Mutating a minibinder against a chemotaxis protein

Target, a chemotaxis protein: MAPVIITGESGSGKELAAREIHTSSARSDKPFIAVNCGAIPETLMEAEFFGYRKGAFTGAADDRDGFFQAANGGTLMLDEVADLPLPMQVKLLRAIQERRVRKVGATVEEAVDKKDAFARICITV

Starting binder: PKVVDFSADTFDALSKRPKGYREIIPLVIVVIVYVNDDDDDDDDDEEKIRLLEKAKKLVKNVDPEYRPILIDSIDEVLERLRERLRERRR

Predicted complex (target, then binder):
């Protein structure tokens, strides 16, 4: 299933367009996760995308899934990806390329999915 | 908003846009997602190789600190595709 590119000005309905693609797809009964990359505080970015283990940082009281795990089997929309710091964009590249994520504080990568369960990626440019 | 299925023509059109590296890494991500599509058809491996080589040329405009990382990511996929193509040509 090919990735989808959505173009348009901020606020032009890009999330609605991505949601319509999801609801019309074979994954329509699976999660749709929309992320505005420009709205995530920089200190929380890695934990939000990849999740974290208990004790990964001060205040990590429990294990928590990130956006990739939440979108597993469904669709992950990445809006304003270029607003992420370059190191974070590179980490997204590796996760998407390998279809694997490591939670913050974990020593072993967990496969997010097999090939057919990894989220379909919608990117705005 | 416009919804565009990714293709070699779409990549060519987007690659002609401004050369700031904020726009280059998202394009590389899209290319890698496209090449790793779960379609089982191997007939387009040569097209996928050419697309990755174009993306690698765009990486030359990225901050030198990140350039090797992106090239390594592209080269990993290129090696896999080239090996698969060689095996098909026995």

All structures here were computed rather than measured, so read every effect on binding as a prediction.

1. The first trial was K2E+Y21F. Binder loop residue K2 shared a backbone hydrogen bond with target T7, and Y21 in helix 2 rested on target L86. Carrying both mutations, the binder was predicted to roughly match the parent sequence. F21 only grazed L86, while E2 kept the backbone bond, which needs no particular side chain. Neither mutation was kept.

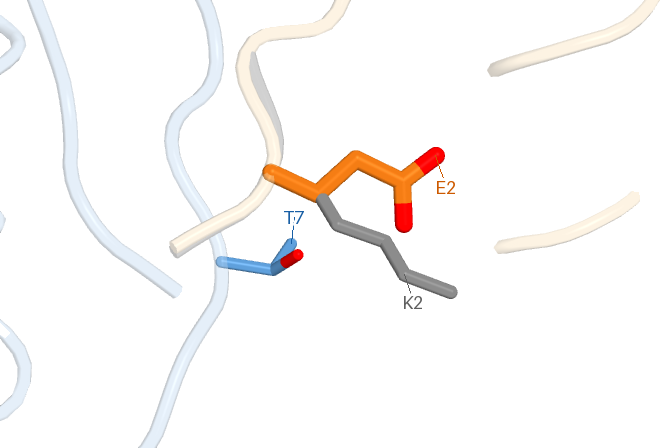
K2E beside target T7, with the old side chain gray, the new one orange and target residues blue. The close-ups each come from a single predicted structure, whose polar contacts are dashed; a bond that most other predictions lack is treated as absent in the text.

2. P26H+V33M changed helix 2, where P26 lay against target A82 and V33 against target P3, I96 and I121. The variant was expected to bind more weakly than the parent sequence. It could not be placed reliably, so it is only a guess that one or both larger side chains crowded the interface.

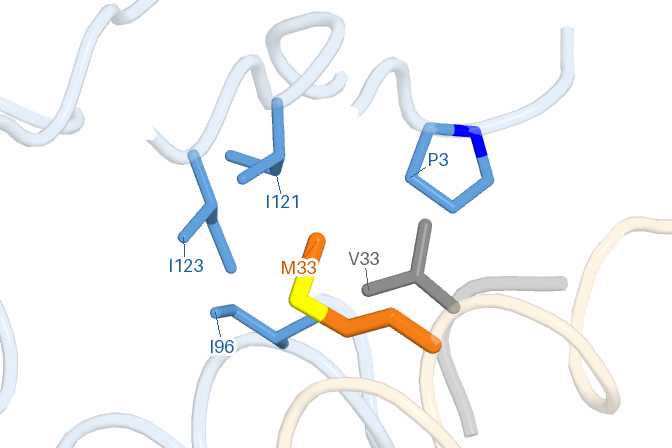
V33M with target P3, I96, I121 and I123.

3. D38Y+S73Y replaced a loop aspartate touching target K115 and a helix 4 serine hydrogen-bonded to target R94 and Q97. Against the parent sequence, predicted binding was a tie. Y38 moved to target A2, while Y73 lay on target L93 and R94 and still bonded to Q97. Binder D37 gained a salt bridge to target R99. These gains may have offset the lost hydrogen bonds.

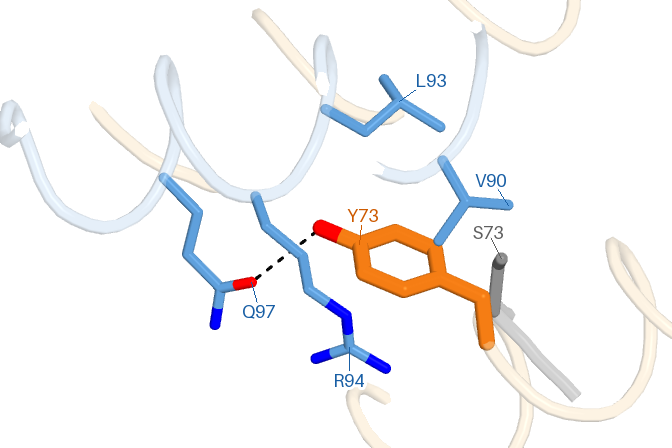
S73Y with target V90, L93, R94 and Q97, the old binder overlaid on the new pose.

4. Before R22W+I29M+Y66L, R22 bonded to target A82's backbone and paired with D83, I29 touched target L93 and I123, and Y66 covered target L86, P87 and V90. Taking on all three brought no real change in modelled binding. W22 turned to target V125, M29 additionally reached target V81 and Q89, and L66 let go of P87. Wider packing perhaps compensated for the missing salt bridge.

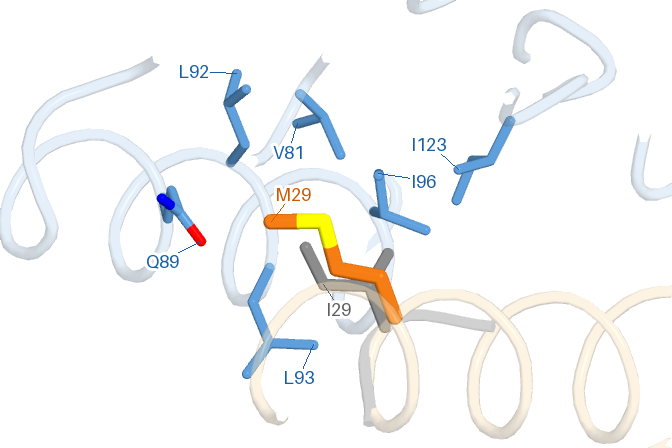
I29M among target V81, Q89, L93 and I123.

5. K2Y+V28S+D37V involved K2's backbone bond to target T7, V28's faint contact with target L93, and D37's packing and hydrogen bond to target M1. With these mutations, the computed interaction was weaker than that of the parent sequence. No dependable pose emerged to explain why, though serine favors neither a helix nor hydrophobic packing.

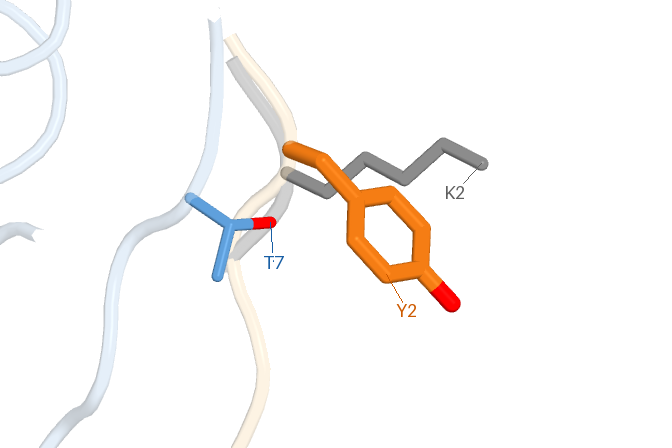
K2Y beside target T7.

6. V4R+D37E altered two loop residues bonded to the target's backbone, V4 at I5 and D37 at M1. The variant was expected to bind on par with the parent sequence. R4 preserved the backbone pairing, whereas E37 merely brushed target M1 and R99, suggesting that the M1 bond was dispensable.

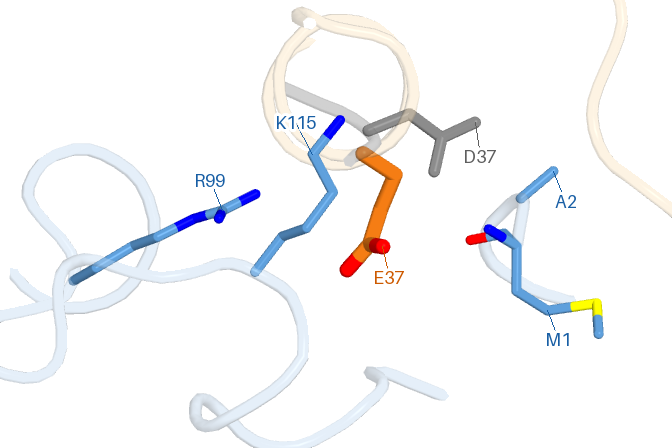
D37E with target M1, A2, R99 and K115.

7. Before R17K+Y21F+N36V, R17 skimmed target V125, Y21 leaned on target L86, and N36's backbone bonded to target R99. Between variant and parent sequence, the prediction favored neither. K17 and F21 had no lasting contacts, and V36 sat loosely by target I96, Q97 and R99. The original contacts probably contributed little.

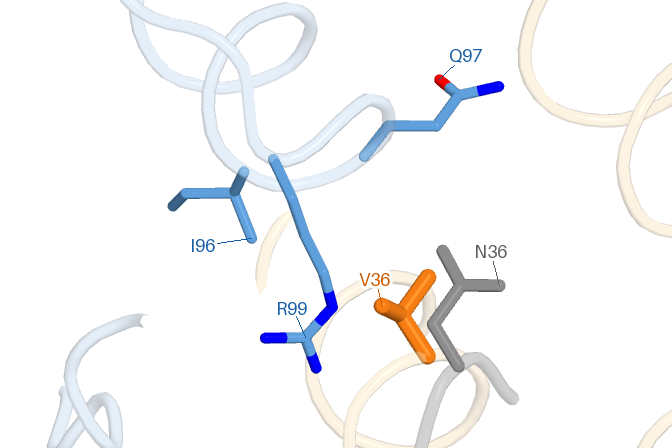
N36V with target I96, Q97 and R99.

8. P1F+L14F+Y21S replaced residues touching target S12 and K14 (P1), I5 (L14) and L86 (Y21). Making these changes left predicted binding about the same. F1 met target S12, G13 and A17, F14 shifted to target T7, and S21 hardly reached L86. Binder R22 lost its salt bridge to target D83, which again appeared nonessential. The starting design remained the parent sequence.

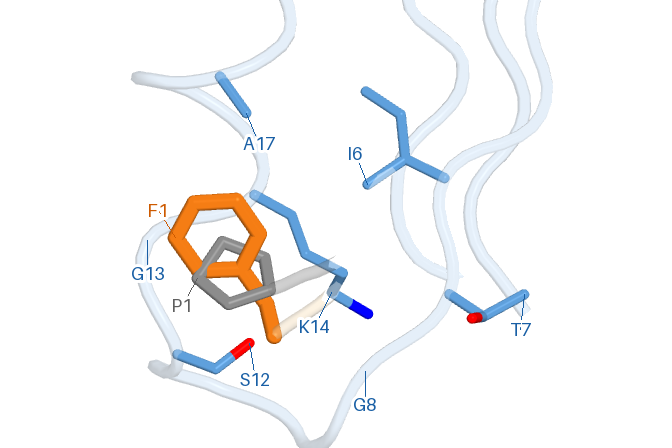
P1F near target S12, G13, K14 and A17.

9. V30I+N36L changed helix 2, where V30 sat against target I5 and I123 and N36's backbone bonded to target R99. Carrying this pair, the binder formed a stronger predicted interaction than the parent sequence, and both mutations were carried forward. I30 kept the same partners with an extra carbon, and L36 settled on target Q97. Fuller hydrophobic packing or leucine's preference for helices could have helped, but the two were not tested apart.

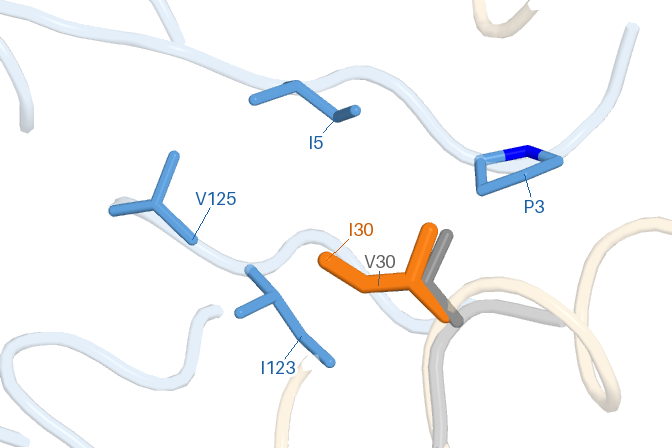
V30I with target P3, I5, I123 and V125.

10. E23Q+I32Q also fell in helix 2, where E23 lightly touched target V125 and I32 rested on target Q97. The variant was expected to show weaker binding than the new parent sequence. Q23 made no consistent contact, and Q32 lay against target L93. Binder L14 and I29 came away from target I5 and I123, respectively, so looser hydrophobic packing was a plausible cause.

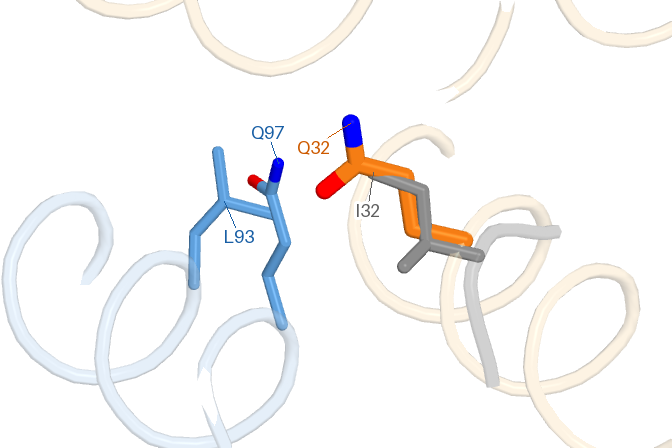
I32Q with target L93 and Q97.

11. R17A+E76N replaced a loop arginine skimming target T7 and V125 and a helix 4 glutamate that paired with target R94 and hydrogen-bonded to Q97. In predicted binding, the advantage went to the parent sequence. A17 had no stable partner, N76 scarcely reached Q97, and binder S73 lost its bond to R94. Removing the negative charge opposite R94 may have been responsible, although binder I29 also left target I123.

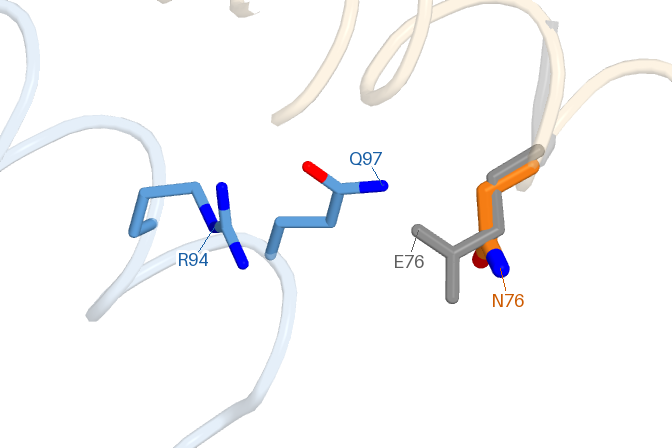
E76N with target R94 and Q97.

12. Before L14V+Y66F+S73D, L14 touched target I5 and V125, Y66 covered target L86, P87 and V90, and S73 bonded to target R94 and Q97. Taking on these mutations caused a large loss of modelled binding. The pose was too uncertain to supply a reason. Each position had tolerated a different replacement earlier, so these particular residues, or their combination, were presumably at fault.

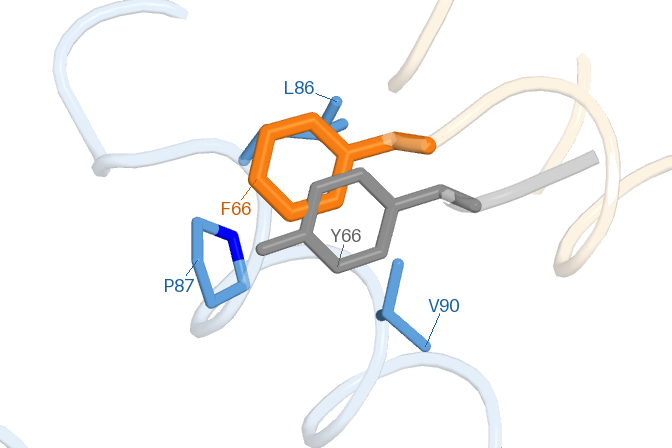
Y66F with target L86, P87 and V90.

13. D5V+I25Y changed a loop aspartate without a regular target partner and a helix 2 isoleucine lying on target Q89. With both in place, the computed interaction was weaker than that of the parent sequence. V5 remained unengaged, and Y25 met target L86 instead. Binder P1, L14 and V28 lost contacts with target K14, I5 and L93, respectively, as if the bulky ring had shifted the binder.

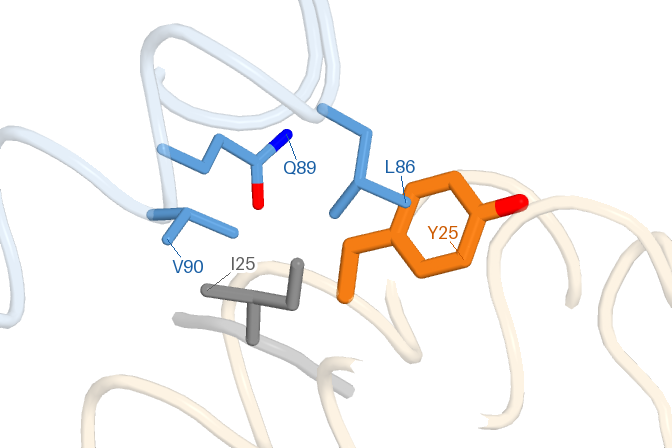
I25Y with target L86, Q89 and V90.

14. P26D+I29V+D63E replaced residues against target V81 and A82 (P26), L93 and I123 (I29), and L86 (D63). The variant was expected to bind far more weakly than the parent sequence. No trustworthy arrangement was found, but a charge facing nonpolar V81 and A82 would likely be costly, and a shorter residue at 29 might leave a gap.

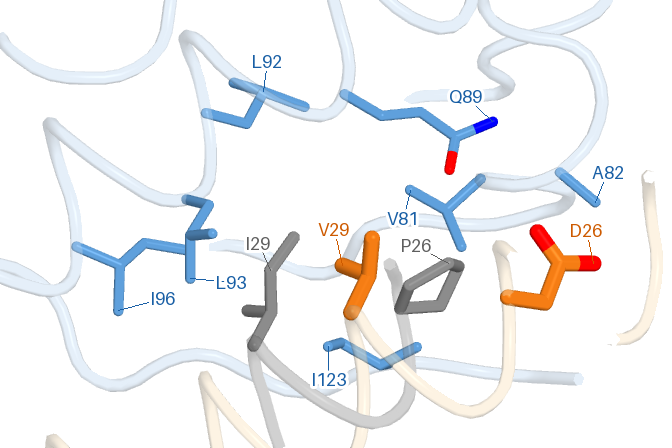
P26D+I29V with target V81, A82, Q89, L93 and I123.

15. F6D+I30L involved two residues on target I5, with I30 also touching target I123. Set against this variant, the parent sequence had the advantage in computed binding. D6 found no lasting contact, and L30 held I5 but not I123. Binder T10 reached I5 as L14 left it. Losing a hydrophobic side chain at 6 and moving the branch point at 30 could each have left this nonpolar patch less well covered.

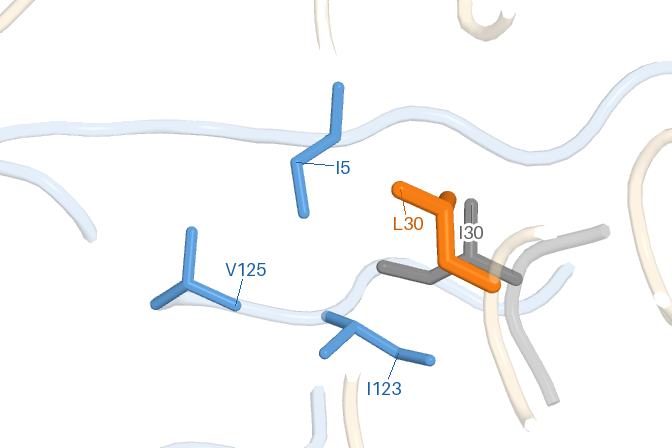
I30L with target I5, I123 and V125.

16. Before P26S+E76K, P26 nestled against target V81 and A82, and E76 engaged target R94 and Q97. Introducing the pair resulted in a large predicted loss of binding. S26 hydrogen-bonded to target A82 and Q89, but K76 put a positive charge beside R94, and binder V28 and I29 lost their contacts with target L93 and I123, respectively. Repulsion and poorer packing probably outweighed the new bonds.

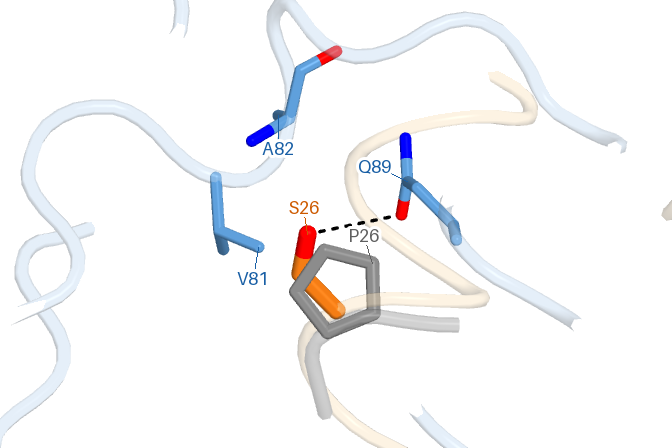
P26S with target V81, A82 and Q89.

17. K2E+F6I+I25V changed K2, backbone-bonded to target T7, along with F6 on target I5 and I25 on target Q89. Carrying all three, the binder was predicted to interact far more strongly than the parent sequence, and they were kept. E2 added a backbone hydrogen bond to T7, I6 touched target P3 and I5, and V25 touched target L86 and Q89. Binder V4 and F11 gained packing on I5, though L14 lost it. A snugger fit along this target strand was a plausible reason, since branched isoleucine suits an extended backbone. No mutation was isolated, although K2E had brought no gain alongside Y21F in trial 1.

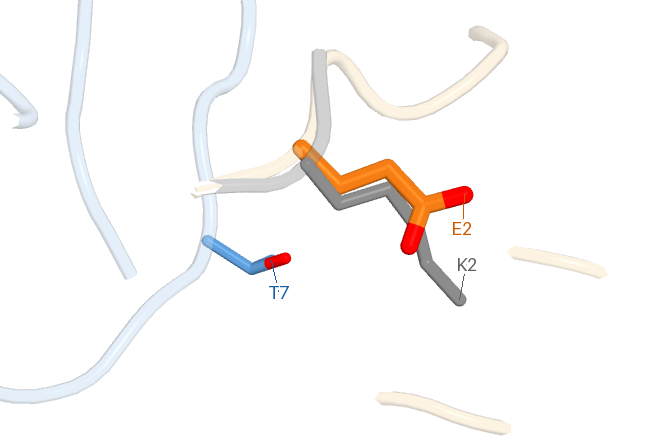
K2E next to target T7.

The best design was the trial 17 variant, which carried K2E+F6I+I25V+V30I+N36L and was predicted to bind far better than the starting binder.

Final binder: PEVVDISADTFDALSKRPKGYREIVPLVIIVIVYVLDDDDDDDDDEEKIRLLEKAKKLVKNVDPEYRPILIDSIDEVLERLRERLRERRR

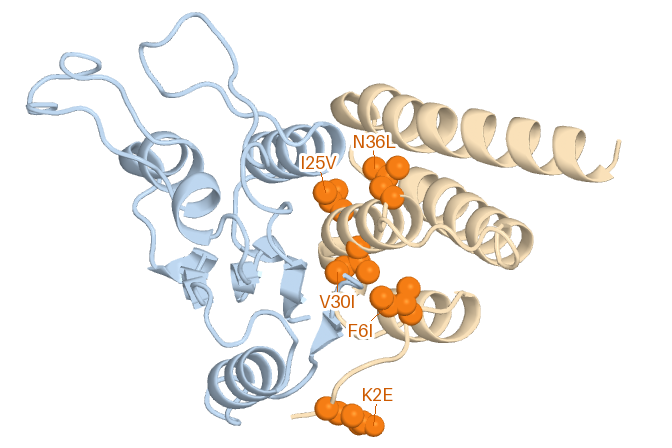
The final complex, with the target pale blue, the binder pale orange and side chains that differ from the start as orange spheres.

For this target, the predictions favored backbone pairing from binder positions 2 and 4 to target T7 and I5, where more than one side chain worked, together with compact hydrophobic residues. Binder I6 and I30 covered target P3 and I5, while I29 and I30 met target I123. Along helix 2, V25 sat on target L86 and Q89, P26 on target V81 and A82, V33 on target P3 and I121, and I32 and L36 on target Q97. Near target R94 and Q97, the predictions preferred glutamate at binder position 76 and accepted a hydroxyl-bearing side chain at 73.

They argued against polar or charged residues at binder positions 6, 26 and 32, larger ones at 25 and 33, leucine at 30, and neutralizing or reversing the charge at 76. Because every trial combined mutations, each of these preferences remains an inference.